Side chains at the interface of a minibinder and RimM

The binder covers a surface of the Marinilabiliaceae ribosome maturation factor RimM that is made mostly of strands and loops, with aromatic and aliphatic side chains, several glutamates and the start of the chain.

Target sequence: MLLKENTVQIGFIQKTHGVKGELSLALMDGFYTEDMDWEFLLLDIDHGLVPFYVESYRVKSAQSMLVKLESIDSETKASGVCGTQVYVEKSEMEEEQEFTSNAFVGYKVYDKSKAFIGEIVEVQDISNNPLFVLDYEGKEILVPINPDFIKEVDASQSMLKVDLPDGLVDLYLDEDNDELDM

Starting binder, 73 residues: SDRARLEEIIRELRVRERDPDLSVVGRSFVIFMIKQLEKLIDVVLVDWKGLRERFEDALPYVPQSVKDLLFRN

Predicted complex (target, then binder):
């Protein structure tokens, strides 16, 4: 769901330009054409945010530009979105990675014996070798982000089940015990 | 795997994108889904819960096969 609380209004569609679907985008105070590097814009249509990918744009002034949006390829379609408010997601402004391994920070991790082996506090990726960094009672346990080791993802409970080589778990925990059962 | 699942969803969406009966809004959501999913092709562990939430507004415009793949646990 594209929620307005996760967006910032950057301007509005002022008018059509030409017959091939270009739109004049007027930017609000604080937003300038020199800073535009967005892949898609969110147009508020019928009380919903609709994402339109930017095909191309041309600068008109410091706060005005012509944009060509995907799926809007005629003057009729362009006129249908005139006057709409235009938003951008805050995550795009912050250049955050989404829907990747970092989304699992905070998950509780259990091994195949159902023992709790820590909570994910960080993802490290050095030389294309991504690892979950787990905190277990102040100890750091490194778990490779590898499909062979990851057995279950339970997003409703924020839980991850892994099947790691036995020596790896024992190495980090210094001993083999049943401290945590589920 | 997550890659194979993404590829199957993208393939179905590319067929849907070509449907002449889609509205401008519907095509825009389908294109949005395709481009967002393409960024994740090489991601080892995909956040499917996050994707379901992100695409909630697009669901009326996609085929049931896509919905089944998105909500498969």

Structures and outcomes alike are computed rather than measured, so every statement about binding is a prediction drawn from a modelled interface. Each candidate carries mutations in the binder and is compared with the reference, the best design so far, which at first is the starting binder.

Phe32, in the binder's second helix, rests against the target's Phe40, Pro51 and Tyr53. What does Phe32 to Met do?

Prediction: Computed binding goes down, and Phe32 stays. Methionine reaches Pro51 and Tyr53 but not Phe40, and the binder's Ser28 and Gln36 lose their hydrogen bonds to the target. A flat ring probably fills this aromatic patch better than a flexible chain.

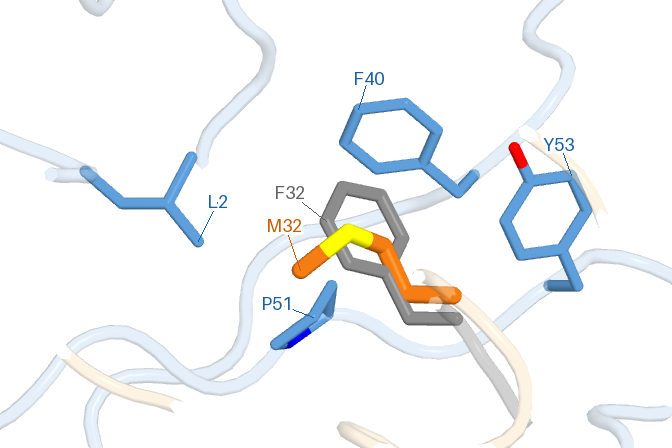
Phe32 to Met, with the old side chain gray, the new one orange, and the target's Leu2, Phe40, Pro51 and Tyr53 blue. Dashes in these pictures mark polar contacts in a single prediction; only those that persist from model to model count as bonds in the text.

Asp57, in the binder's third helix, touches the target's Met1. How does Asp57 to Val fare?

Prediction: Predicted binding is about the same, so the reference stands. Valine makes no lasting contact with the target, which suggests that the aspartate's contact contributes little.

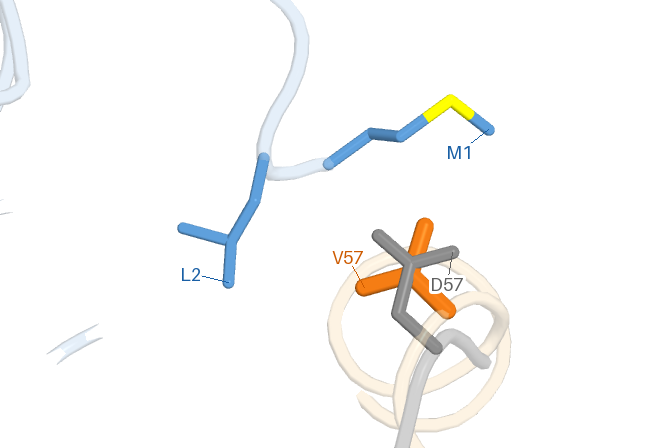
Asp57 to Val, with the target's Met1 and Leu2.

Glu7, in the binder's first helix, has no regular target partner, while Leu45, in the loop between its second and third helices, meets the target's Phe104, Phe132 and Ile150. What follows from Glu7 to Lys together with Leu45 to Ile?

Prediction: The pair brings a predicted gain and becomes the reference. Lys7 also lacks a partner, while Ile45 keeps all three contacts and adds the target's Ser101. The binder's Val24 gains a backbone hydrogen bond to the target's Ser71. Altered loop packing or overall charge could be responsible, but neither mutation can be credited alone.

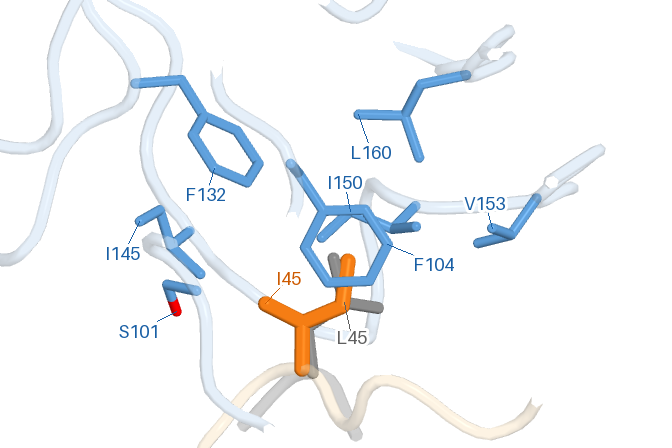
Leu45 to Ile, among the target's Ser101, Phe104, Phe132 and Ile150.

Glu56, in the binder's third helix, only grazes the target's Met1. What is the effect of Glu56 to Leu?

Prediction: This candidate is more likely to bind, by the model, and Leu56 is carried forward. Leucine settles against Met1, whose nonpolar side chain probably suits a hydrocarbon neighbour better than a carboxylate.

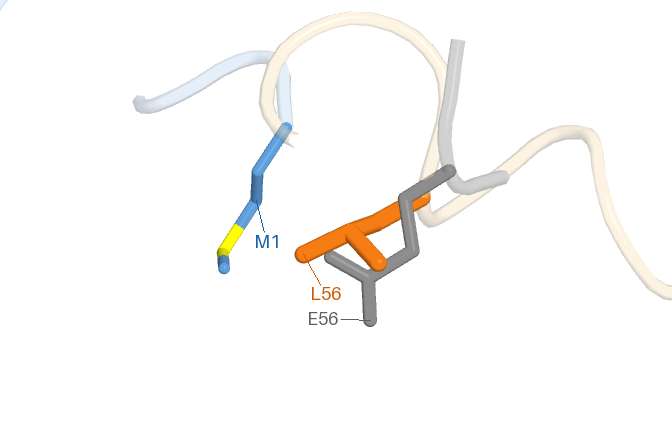
Glu56 to Leu, with the target's Met1.

Phe29, in the binder's second helix, lies against the target's Val50 and Pro51. How does Phe29 to Trp compare?

Prediction: Predicted binding is stronger, and Trp29 joins the reference. Tryptophan keeps Pro51 and trades Val50 for the target's Leu2, which the binder's Arg54 now touches too. The larger ring may bridge the target's strand and the start of its chain.

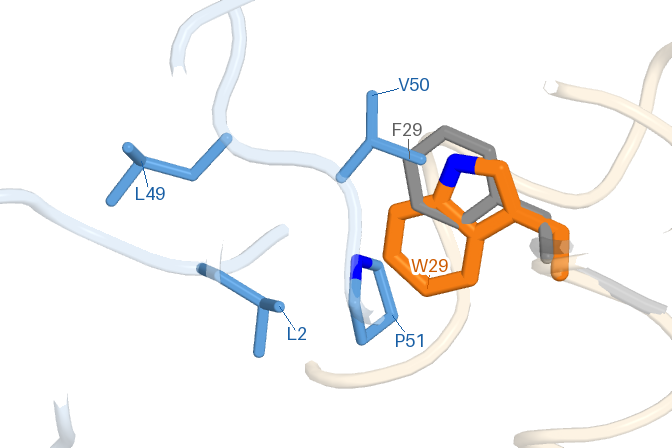
Phe29 to Trp, with the target's Leu2, Leu49, Val50 and Pro51.

The binder's loop residue Asp47 shares a backbone hydrogen bond with the target's Phe99 and touches Ala103 and Phe104. Arg54, in the binder's third helix, forms salt bridges with the target's Glu89 and Glu98, hydrogen bonds backbone to backbone with Met1, and touches Leu2 and Phe99. What happens with Asp47 to Ile plus Arg54 to Tyr?

Prediction: The result is a predicted loss, and neither mutation is kept. Ile47 still touches Phe99 and Phe104, and Tyr54 hydrogen bonds to Glu89, but both salt bridges and both backbone bonds disappear. These polar losses plausibly explain the result, though each mutation's share is unknown.

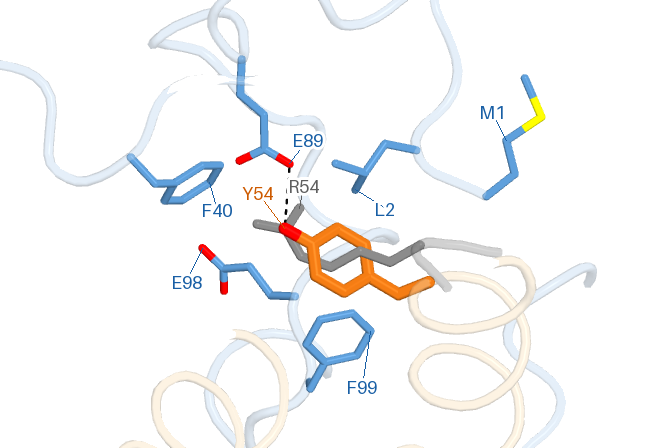
Arg54 to Tyr, with the target's Met1, Glu89, Glu98 and Phe99.

Lys35, in the binder's second helix, leans on the target's Tyr53, and the binder's Arg54 pairs with the two target glutamates. What about Lys35 to Arg combined with Arg54 to Tyr?

Prediction: Computed binding goes down sharply, and the reference is unchanged. Arg35 keeps Tyr53 and adds a salt bridge with the target's Glu70. Tyr54 retains the backbone bond to the target's Met1 but replaces two salt bridges with packing and a hydrogen bond at Glu89. Losing that charge may be costly, although Arg35 could also contribute.

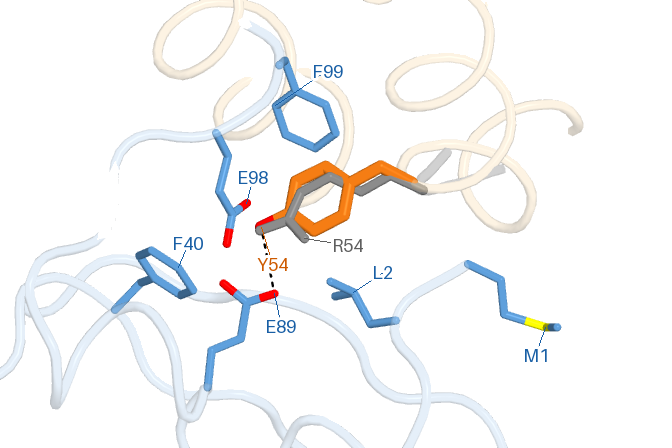
Arg54 to Tyr, with the target's Leu2, Glu89, Glu98 and Phe99.

The binder's Trp29 and Phe32 both touch the target's Pro51, the first also reaching Leu2 and the second Phe40 and Tyr53. What comes of Trp29 to Val with Phe32 to Val?

Prediction: The candidate is far less likely to bind, by the model, and is set aside. It has no reliable placement on the target, so new contacts cannot be read. Two valines probably leave too much space unfilled, and their branching is also less suited to a helix.

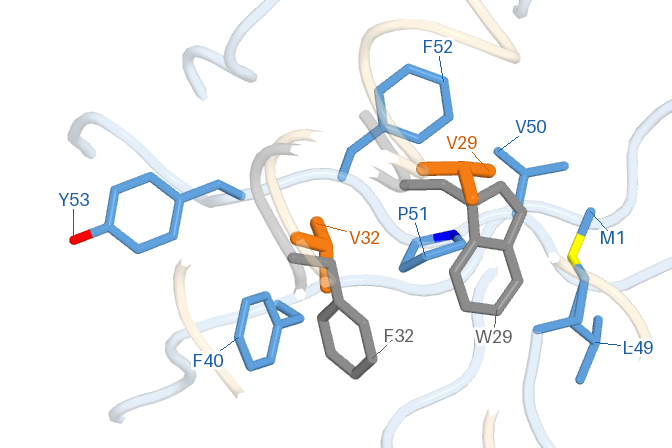
Trp29 to Val and Phe32 to Val, with the target's Phe40, Val50, Pro51 and Tyr53.

The binder's Ile45 sits among the target's Ser101, Phe104, Phe132, Ile150 and Val153. What does the reversal, Ile45 to Leu, do?

Prediction: Computed binding holds about level, and the reference keeps Ile45. Leucine touches only Phe104, Phe132 and Ile150, yet this hydrophobic pocket appears to accept either isomer. That cautions against attributing the earlier paired gain to isoleucine alone.

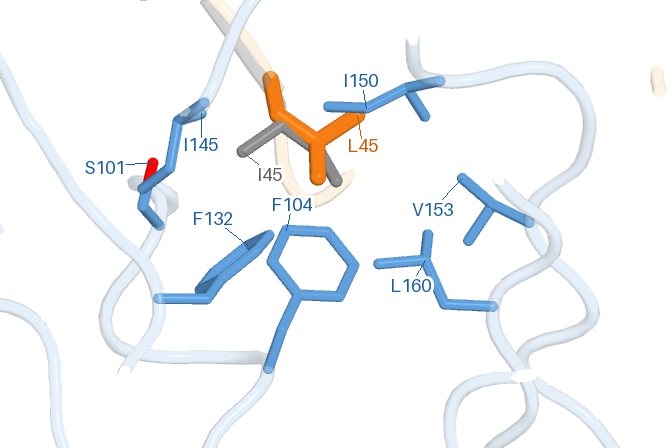
Ile45 to Leu, among the target's Phe104, Phe132, Ile150 and Val153.

The binder's Arg54 links the target's Glu89 and Glu98 while contacting Met1, Leu2 and Phe99. How does Arg54 to Val fare on its own?

Prediction: This mutation is predicted to impair binding greatly, so Arg54 stays. Valine preserves the Met1 backbone bond and the Leu2 and Phe99 contacts, but neither salt bridge. The charge pairs therefore seem important, and a new one between the binder's Lys35 and the target's Glu70 does not compensate.

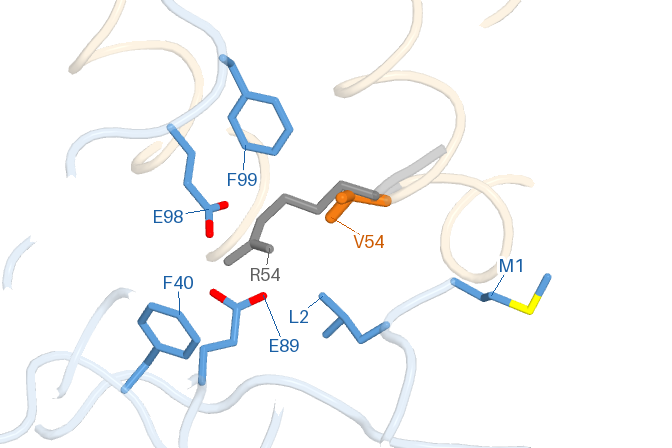
Arg54 to Val, with the target's Met1, Leu2, Glu89, Glu98 and Phe99.

In the binder's third helix, Leu51 rests on the target's Phe99, and Phe55 just brushes the target's Met1. What follows from Leu51 to Lys with Phe55 to Tyr?

Prediction: Predicted binding is weaker, and both mutations are dropped. Lys51 has no stable target contact, and Tyr55 still only skims Met1. The binder shifts, and its Leu40, Val43 and Val44 lose the target's Phe99, Thr100 and Asn146, respectively. Putting a charge in the nonpolar cover over Phe99 is a plausible cause, though it is not tested alone.

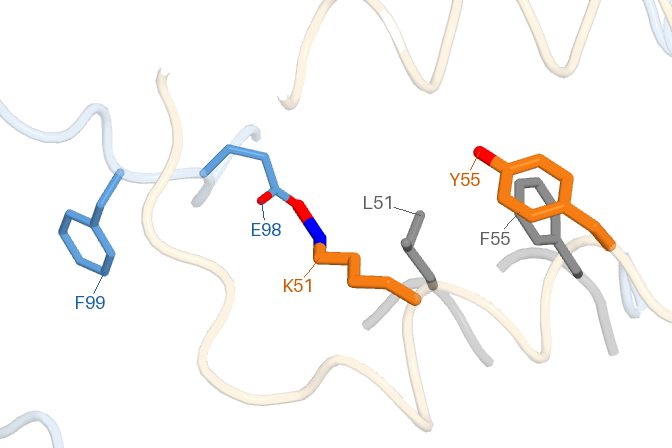
Leu51 to Lys and Phe55 to Tyr, with the target's Glu98 and Phe99.

Ser28, in the binder's second helix, hydrogen bonds to the backbone of the target's Pro51 and touches Phe52. What is the effect of Ser28 to Tyr?

Prediction: There is a large predicted loss, and Ser28 remains. The model cannot place this candidate with confidence. Tyrosine is probably too bulky to fit between helix and strand, with its hydroxyl too far out to replace serine's.

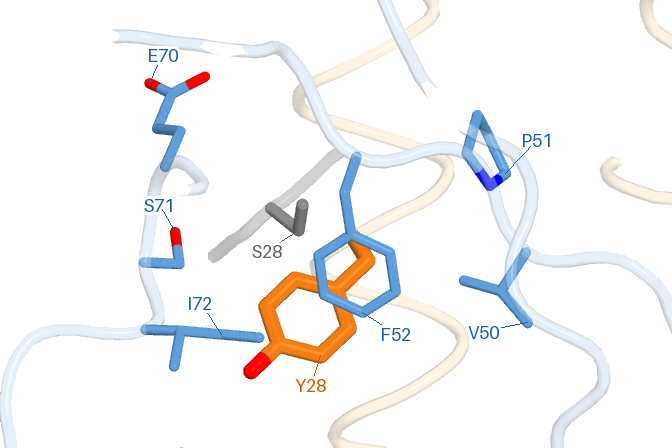
Ser28 to Tyr, with the target's Pro51, Phe52, Glu70 and Ser71.

Val44, in the binder's loop, contacts the target's Ile145, Asn146 and Pro147. How does Val44 to Pro compare?

Prediction: The candidate is about as likely to bind, by the model, and Val44 is retained. Proline touches only Ile145, and the binder's Ile45 loses the target's Val153. The loop seems to tolerate both the rigid ring and the reduced contact.

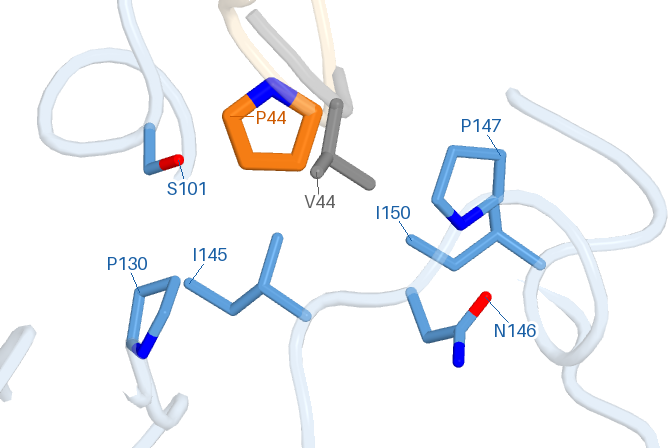
Val44 to Pro, with the target's Ile145, Asn146 and Pro147.

The binder's Ser28 sits beside the target's Phe52 and bonds to the Pro51 backbone. What happens with Ser28 to Leu?

Prediction: Predicted binding is much weaker, so serine stays. No dependable bound arrangement emerges. Leucine is larger than serine and its side chain cannot hydrogen bond, so together with tyrosine it points to a tight site suited to a small polar residue.

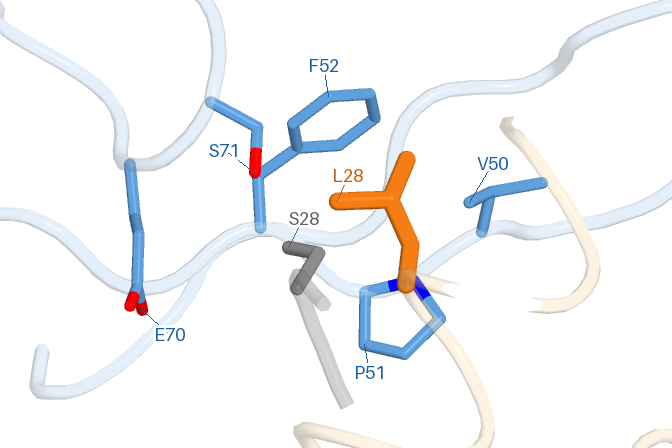
Ser28 to Leu, with the target's Val50, Pro51 and Phe52.

The binder's Lys35 lies against the target's Tyr53. What does Lys35 to Thr do?

Prediction: Computed binding goes down steeply, and Lys35 is kept. Threonine still touches Tyr53, while the binder's Val24 loses its backbone hydrogen bond to the target's Ser71. These contacts do not explain so large a drop. Lost positive charge near the target's Glu70, or threonine's poorer fit in a helix, may contribute.

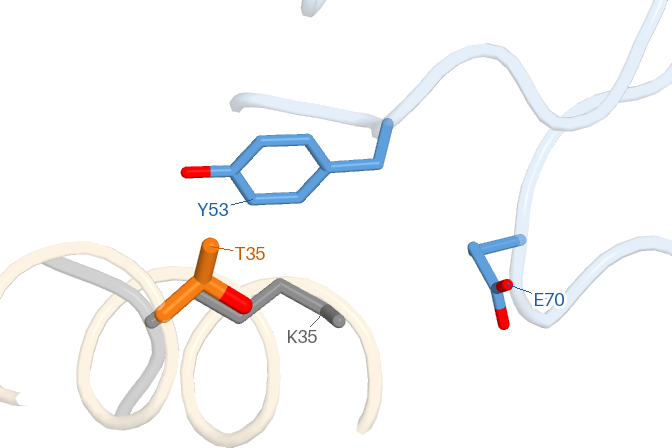
Lys35 to Thr, with the target's Tyr53 and Glu70.

The best design overall carries Glu7 to Lys, Phe29 to Trp, Leu45 to Ile and Glu56 to Leu. Its interface is modelled with confidence, and its predicted binding is far stronger than the starting binder's.

Final sequence: SDRARLKEIIRELRVRERDPDLSVVGRSWVIFMIKQLEKLIDVVIVDWKGLRERFLDALPYVPQSVKDLLFRN

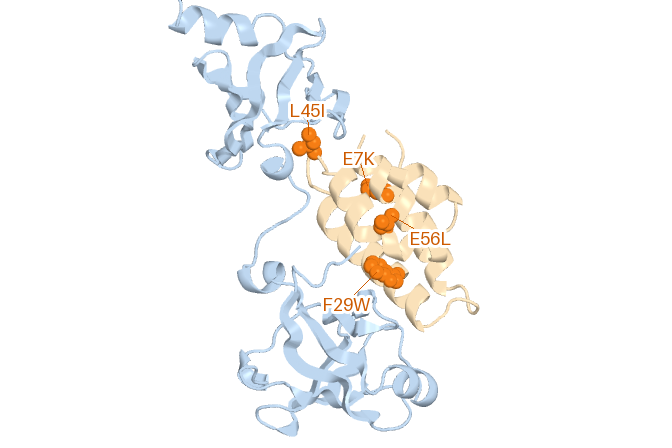
The final complex, with the target pale blue, the binder pale orange and the side chains that differ from the start as orange spheres.

Against this target, the predictions favor large aromatic side chains in the binder's second helix, with Trp29 and Phe32 around the target's Pro51. In the same helix they favor a small hydrogen-bonding Ser28 and a long, positive Lys35. In the binder's loop, either isoleucine or leucine at position 45 suits the pocket formed by the target's Phe104, Phe132 and Ile150. In the third helix they favor Arg54 for the target's Glu89 and Glu98, a nonpolar Leu56 for its Met1, and probably Leu51 for its Phe99.

Binder positions 44 and 57 tolerate the one substitution tried at each. The changes to avoid, by the model, are added bulk at 28, smaller nonaromatic side chains at 32 or at 29 and 32 together, threonine at 35, loss of the positive charge at 54 and, less certainly, a charge at 51.